# Shaping a nanobody against a BcepMu gp16 family protein

The nanobody covered a helix, the loop before it and the C-terminal tail of its target, a phage-associated protein of the BcepMu gp16 family from Pasteurellaceae. This surface offered hydrophobic side chains, exposed backbone and several charges.

Target sequence: MYSTVKHIVPQGEKRNMTNTVKTANQIKLEFHQQGKTISSWAKENGYSRTDVSRVINGLAKGQRGKTLEIAVKLGMVIL

Starting nanobody: QVQLQESGGGLVEAGGSLRLSCLGSGLMSRIYAMGWFRQAPGKEREFVASIIIRDGFTNYADSVKGRFTISRDNAKNTVYLQMSSLKPEDTAVYYCAGLLSPYSYVWGQGTQVTVSS

Structure prediction before any mutation:
Amino acid sequence: MYSTVKHIVPQGEKRNMTNTVKTANQIKLEFHQQGKTISSWAKENGYSRTDVSRVINGLAKGQRGKTLEIAVKLGMVIL
Amino acid sequence: QVQLQESGGGLVEAGGSLRLSCLGSGLMSRIYAMGWFRQAPGKEREFVASIIIRDGFTNYADSVKGRFTISRDNAKNTVYLQMSSLKPEDTAVYYCAGLLSPYSYVWGQGTQVTVSS
Repeated sequence: MYSTVKHIVPQGEKRNMTNTVKTANQIKLEFHQQGKTISSWAKENGYSRTDVSRVINGLAKGQRGKTLEIAVKLGMVIL
Repeated sequence: QVQLQESGGGLVEAGGSLRLSCLGSGLMSRIYAMGWFRQAPGKEREFVASIIIRDGFTNYADSVKGRFTISRDNAKNTVYLQMSSLKPEDTAVYYCAGLLSPYSYVWGQGTQVTVSS
């Protein structure tokens, strides 16, 4: 089983650095390996299933507030 | 506008400890997560640790797990990095970062940590 190491300088206020973020497929694979669903993960972390699903599937137009938190926790945004 | 100021860096012997502080000022309600990166001479800046401001969720680079602890005091707009069991490989400039949006960050100026053998 591989692990993901986040070694980046964030874009937007940046330097030439390497980015590493997880894809939707990597997140889904990790959920399967951990025996989790979107619903169970959302409940454990205090989020709505809808918000978590939208972040995973790239539909989070308002990626701020809780949806930004979700992205950070899932490893889809570095920090 | 947000400004970040690191402090607490210095020279320490291997096996020792240091505590870094990152004080934020300005529109701190715009910061969703804060964390630490480090950059050694001749190397790329790398992630160390992060904390989500609202609920305290933390993440660590594998190289520091079990030795470093990130924490926050939201009342003081401050994030801390407690570093223990320091190794010469931890020598770097440590930068505080604050996440404003997926692609927008604010950075501090950095504080030097030097671990001697």

Residues are numbered sequentially along each chain, not by an antibody scheme. Of the binder's three loops, CDR1 lay against target Arg64, Gly65 and Leu68, CDR2 faced the helix at Glu69, Val72 and Lys73, and CDR3 reached from Gln63 to the tail, Val77 to Leu79.

All structures and outcomes here were predicted from computer models, not measured. Each variant was made from the best design so far, the current lead, and compared with it.

## 1. Positions 57 and 106

The binder received valine in place of Phe57, which rested against target Lys73, and proline in place of Val106, which had no steady contact. This variant scored far below the starting design. It could not be placed reliably; a smaller contact surface or a backbone strained by proline may have been responsible.

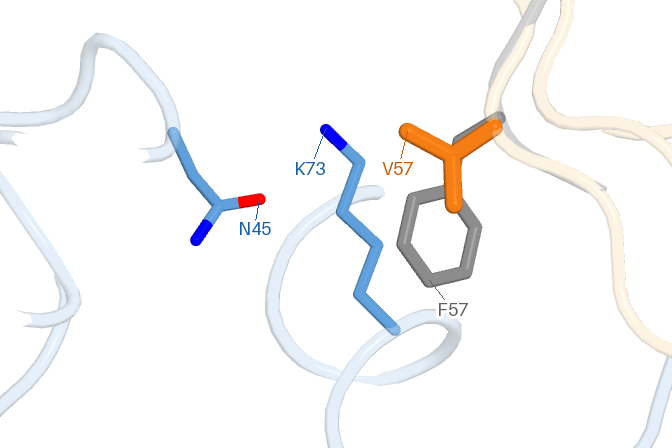
Valine (orange) in place of Phe57 (gray), overlaid on the earlier pose, with target Asn45 and Lys73 (blue). The close-ups each come from a single predicted structure, whose polar contacts are dashed; the discussion ignores those that don't recur across predictions.

## 2. Position 101

Tyrosine in place of Ser101, which grazed target Leu68, scored below the current lead. No dependable pose emerged, so crowding by the ring was only a possible explanation.

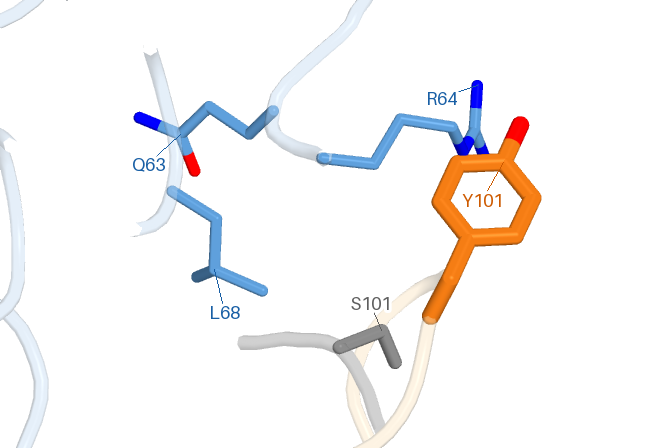
Tyrosine in place of Ser101, overlaid on the earlier pose, with target Gln63, Arg64 and Leu68.

## 3. Position 105

Binder Tyr105 lay against target Ile78 and Leu79 and hydrogen-bonded to the Ile78 backbone. With phenylalanine in its place, the variant scored below the current lead. Its pose was uncertain, but phenylalanine lacks only the hydroxyl, suggesting that the hydrogen bond mattered.

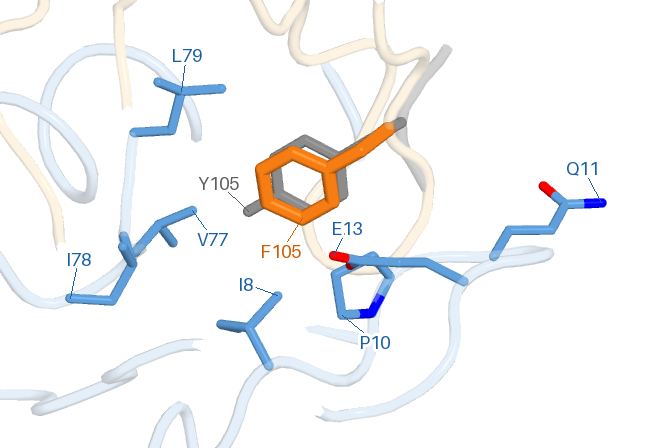
Phenylalanine in place of Tyr105, with target Val77, Ile78 and Leu79.

## 4. Position 52

Tryptophan went in place of Ile52, which nestled against target Glu69, Val72 and Lys73. The result scored far below the current lead and had no reliable pose. The double ring was probably too bulky to sit against the helix.

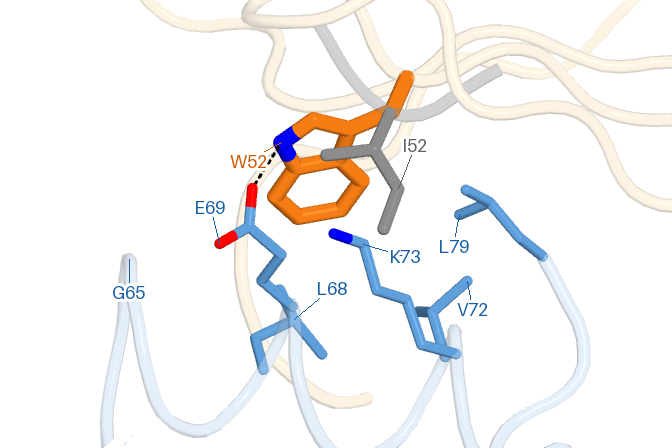
Tryptophan in place of Ile52, with target Glu69, Val72 and Lys73.

## 5. Positions 35 and 54

This variant had arginine in place of Gly35, which grazed target Leu79, and lysine in place of Arg54, which formed a salt bridge with target Glu69 near Lys66. It scored far below the current lead. With no trustworthy pose the cause was unclear, though a long, charged side chain might fit poorly beside the hydrophobic tail.

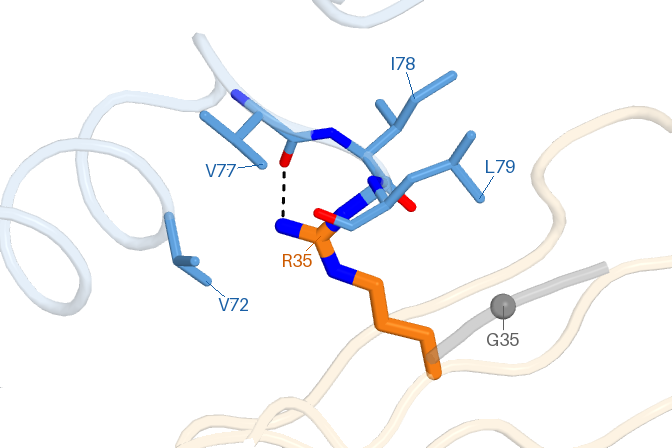
Arginine in place of Gly35, with target Val72, Val77, Ile78 and Leu79.

## 6. Positions 100 and 103

Arginine in place of Leu100, which brushed target Leu68, came with asparagine in place of Tyr103, which had no steady contact. The pair scored above the current lead and was carried forward. The pose shifted, bringing binder Phe47 against target Thr18. The arginine only brushed target Gln63 and Leu68, and the asparagine target Ser3, so their contacts did not explain the gain.

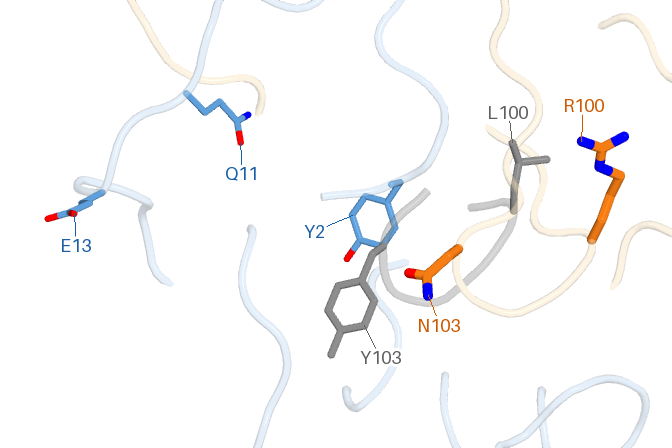
Asparagine in place of Tyr103 and arginine in place of Leu100, with target Tyr2, Gln11 and Glu13.

## 7. Position 57

Tryptophan in place of Phe57, the ring against target Lys73, scored above the current lead and was kept. It touched the same lysine, while binder Phe47 lost target Thr18. A broader ring may have covered more of the lysine's hydrocarbon stem.

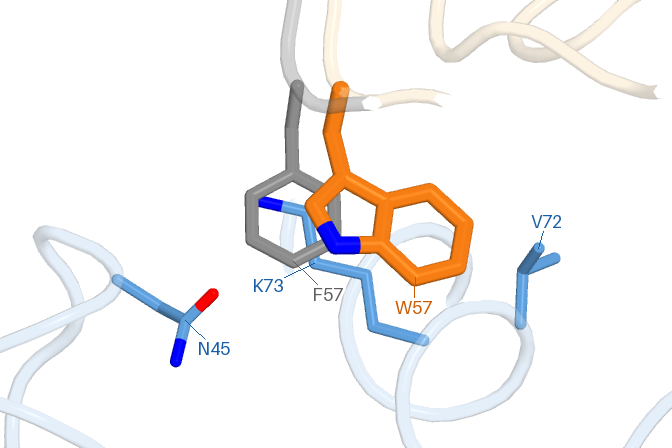
Tryptophan in place of Phe57, with target Asn45, Val72 and Lys73.

## 8. Position 54

Lysine in place of Arg54, the salt-bridge partner of target Glu69, now came alone. It scored below the current lead. Lysine scarcely reached the glutamate, although in the shifted pose binder Phe37 and Glu44 gained contacts along target Asn16 to Thr18. Positive charge alone apparently could not replace arginine's reach and hydrogen bonding.

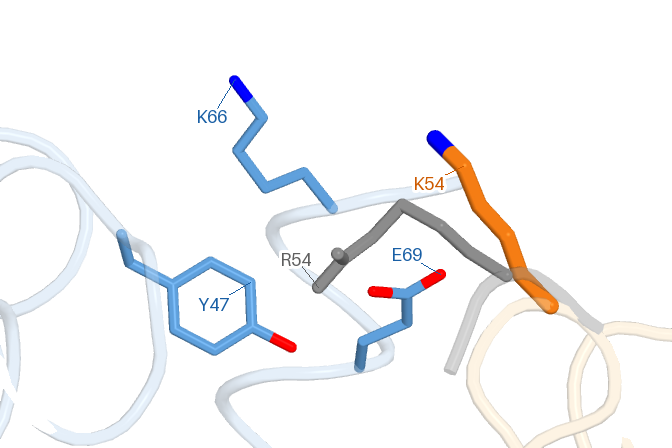
Lysine in place of Arg54, with target Tyr47, Lys66 and Glu69.

## 9. Positions 52 and 105

The binder took tyrosine in place of Ile52, on the target helix, and phenylalanine in place of Tyr105, bonded to target Ile78. Together they scored far below the current lead. No pose was dependable, but crowding at the helix plausibly compounded the loss of the hydrogen bond.

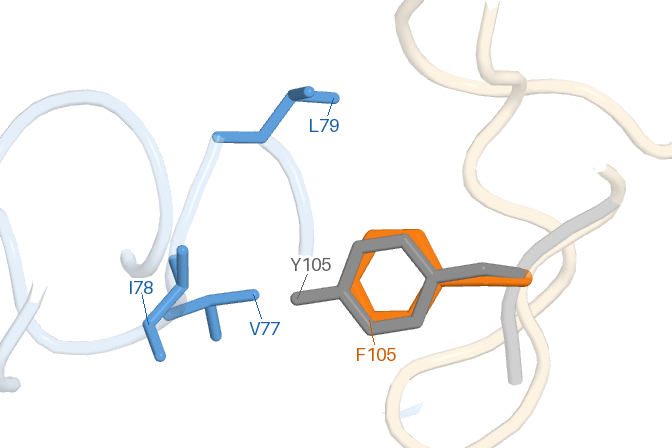
Phenylalanine in place of Tyr105, overlaid on the earlier pose, with target Val77, Ile78 and Leu79.

## 10. Position 52

Leucine in place of Ile52, which touched target Glu69, Val72 and Lys73, scored about level with the current lead and was not kept. Leucine held the same contacts, probably because it is similarly sized and hydrophobic. A shift in pose added contacts elsewhere without evident benefit.

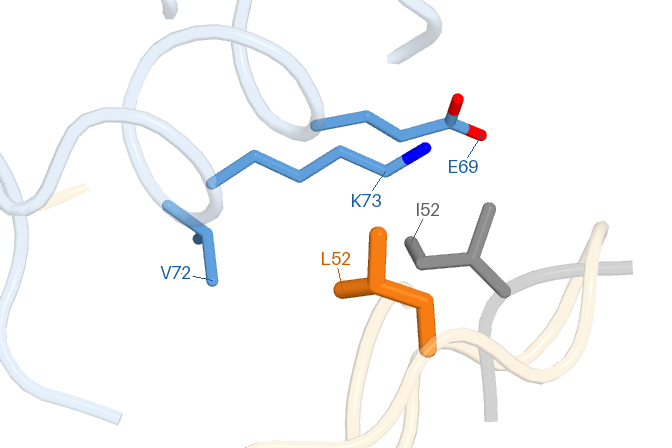
Leucine in place of Ile52, with target Glu69, Val72 and Lys73.

## 11. Positions 50 and 102

Glycine went in place of Ser50, which hydrogen-bonded to the target's Leu79 backbone, and valine in place of Pro102, which lay against target Gly62, Gln63 and Leu68. Scoring above the current lead, this variant replaced it.

Glycine only grazed target Leu79, but valine met target Leu59, Lys61 and Val77 and made a backbone-to-backbone hydrogen bond with Gln63. As the pose shifted, binder Ala33, Phe37 and Glu44 reached target Leu79, Met17 and Thr18, respectively. Valine has the backbone NH that proline lacks, which may have helped, but neither substitution was tried alone.

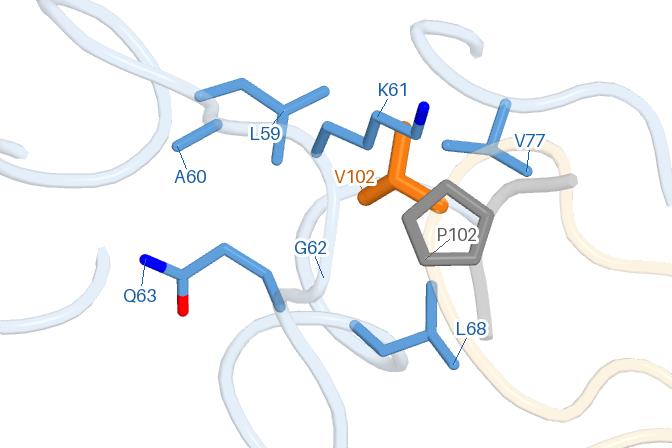
Valine in place of Pro102, with target Leu59, Lys61, Gln63 and Val77.

## 12. Positions 32 and 35

Glutamate in place of Tyr32, which covered target Arg64, Gly65 and Leu68, accompanied tyrosine in place of Gly35, beside target Leu79. The variant scored far below the current lead. Glutamate gained a salt bridge to target Arg64 and tyrosine pressed on Leu79, but the pose moved: binder Ala33 lost Leu79, and binder Phe37 lost target Met17 and Ile78. The new contacts may have displaced more valuable ones.

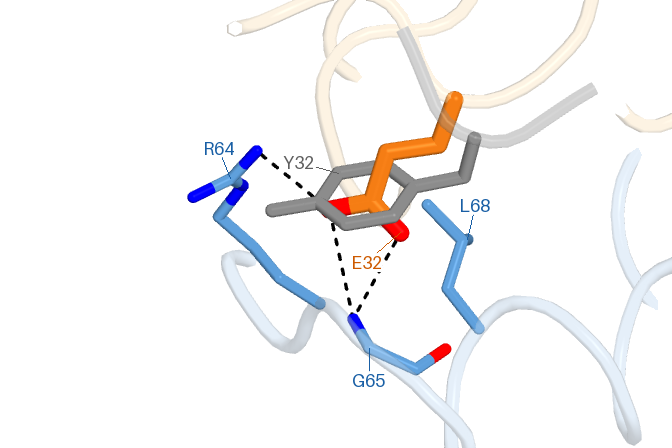
Glutamate in place of Tyr32, with target Arg64, Gly65 and Leu68.

## 13. Position 105

With asparagine in place of Tyr105, the hydrogen-bond partner of target Ile78, the design scored below the current lead. Asparagine merely brushed target Leu79, and in the shifted pose binder Asn59 lost its bond to that residue's backbone. Though polar, the new side chain was probably too short.

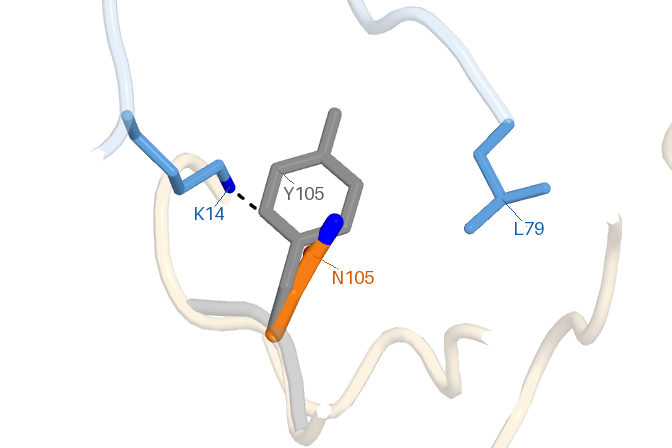
Asparagine in place of Tyr105, with the old binder overlaid on the new pose and target Lys14 and Leu79.

## 14. Positions 52 and 101

Leucine in place of Ile52, on the target helix, was paired with alanine in place of Ser101, now against target Gly62. They scored on a par with the current lead, which stayed. Leucine preserved the helix contacts, and alanine touched target Gly62 and Arg64, suggesting that both positions tolerated replacements of similar size.

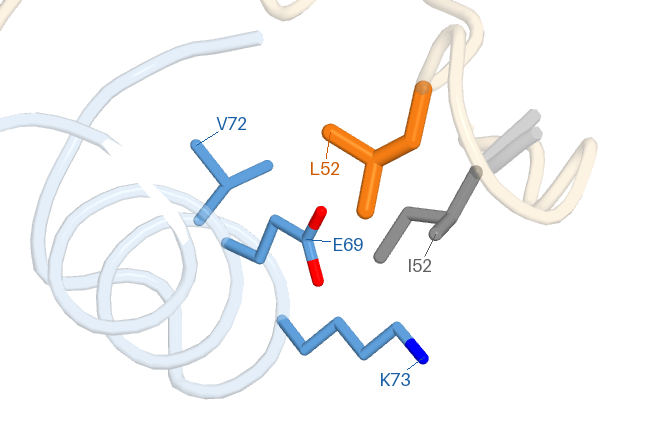
Leucine in place of Ile52, with target Glu69, Val72 and Lys73.

## 15. Positions 35 and 105

The substitutions were alanine in place of Gly35, beside target Leu79, and proline in place of Tyr105, bonded to target Ile78. This combination scored far below the current lead. Alanine met Leu79, but proline made no steady contact, and the shifted framework lost contacts with target Asn16, Thr18 and Leu79. Either substitution could have disturbed the fit.

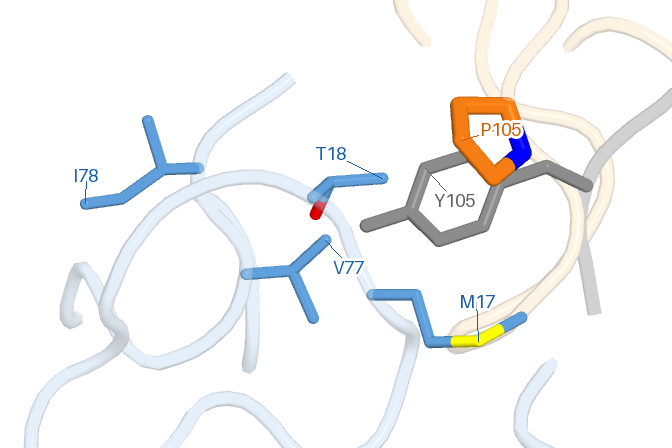
Proline in place of Tyr105, with target Met17, Thr18, Val77 and Ile78.

## 16. Position 105

Leucine in place of Tyr105, which bonded to the target's Ile78 backbone, scored below the current lead. Leucine found no steady partner, and binder Val102 lost its bond to target Gln63. Hydrophobic bulk alone seemed insufficient here.

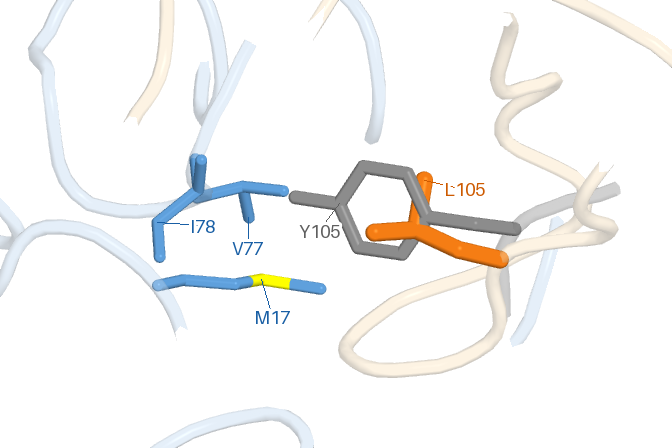
Leucine in place of Tyr105, with target Met17, Val77 and Ile78.

## 17. Positions 54 and 104

Serine went in place of Arg54, salt-bridged to target Glu69, and aspartate in place of Ser104, which had no steady contact. The variant scored about the same as the current lead and was not adopted. Aspartate found no partner, while serine hydrogen-bonded to Glu69. That bond, with less repulsion from target Lys66, may have offset the lost salt bridge.

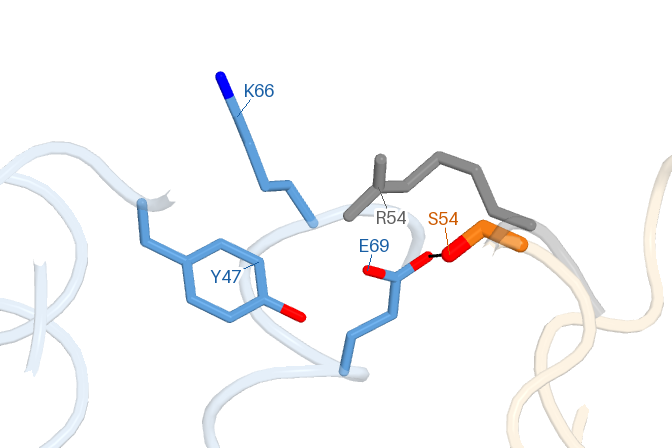
Serine in place of Arg54, with target Tyr47, Lys66 and Glu69.

## 18. Positions 54 and 55

Glycine in place of Arg54 and tyrosine in place of Asp55 changed the salt-bridge partners of target Glu69 and Lys73, respectively. The pair scored below the current lead. Glycine made no steady contact; tyrosine lay against target Gly65, Lys66 and Glu69 and hydrogen-bonded to the glutamate. This apparently did not repay the loss of both salt bridges.

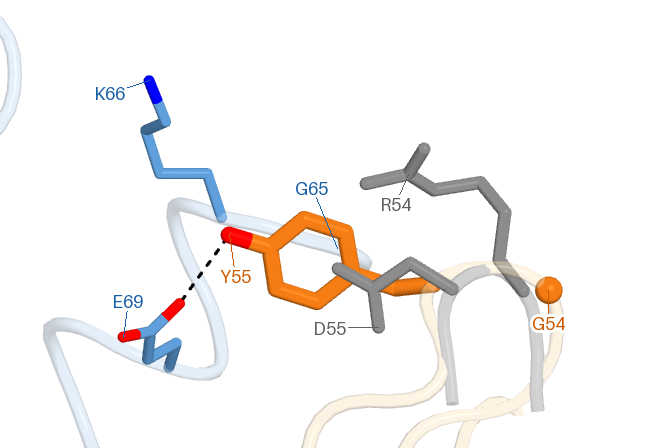
Tyrosine in place of Asp55 and glycine in place of Arg54, with the old binder overlaid on the new pose and target Gly65, Lys66 and Glu69.

## What the predictions favored

Variant 11 was the best overall, scoring far above the start with a confidently predicted interface. It carried Gly50, Trp57, Arg100, Val102 and Asn103.

Final nanobody: QVQLQESGGGLVEAGGSLRLSCLGSGLMSRIYAMGWFRQAPGKEREFVAGIIIRDGWTNYADSVKGRFTISRDNAKNTVYLQMSSLKPEDTAVYYCAGLRSVNSYVWGQGTQVTVSS

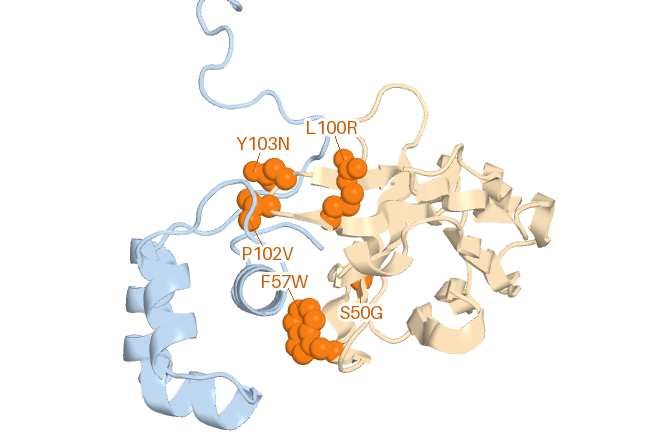
The final complex, with the target pale blue, the binder pale orange and side chains that differ from the start as orange spheres.

Along the target helix, the predictions favored isoleucine or leucine at binder position 52, tryptophan at 57, and a side chain at 54 able to bond with target Glu69. Binder Asp55 paired with target Lys73, and binder Tyr32 covered the helix's start.

At the target's tail, they favored binder Tyr105, whose reach and hydroxyl no tested replacement matched, amid hydrophobic contacts from binder Phe37, Phe47 and Leu99. Against the loop before the helix, they favored a small residue at binder position 101 and valine at 102, the latter introduced together with Gly50.

They argued against large rings at binder position 52, lysine at 54, and giving up both salt bridges. Binder Gly35 seemed safest left alone, although it was only ever replaced alongside another substitution.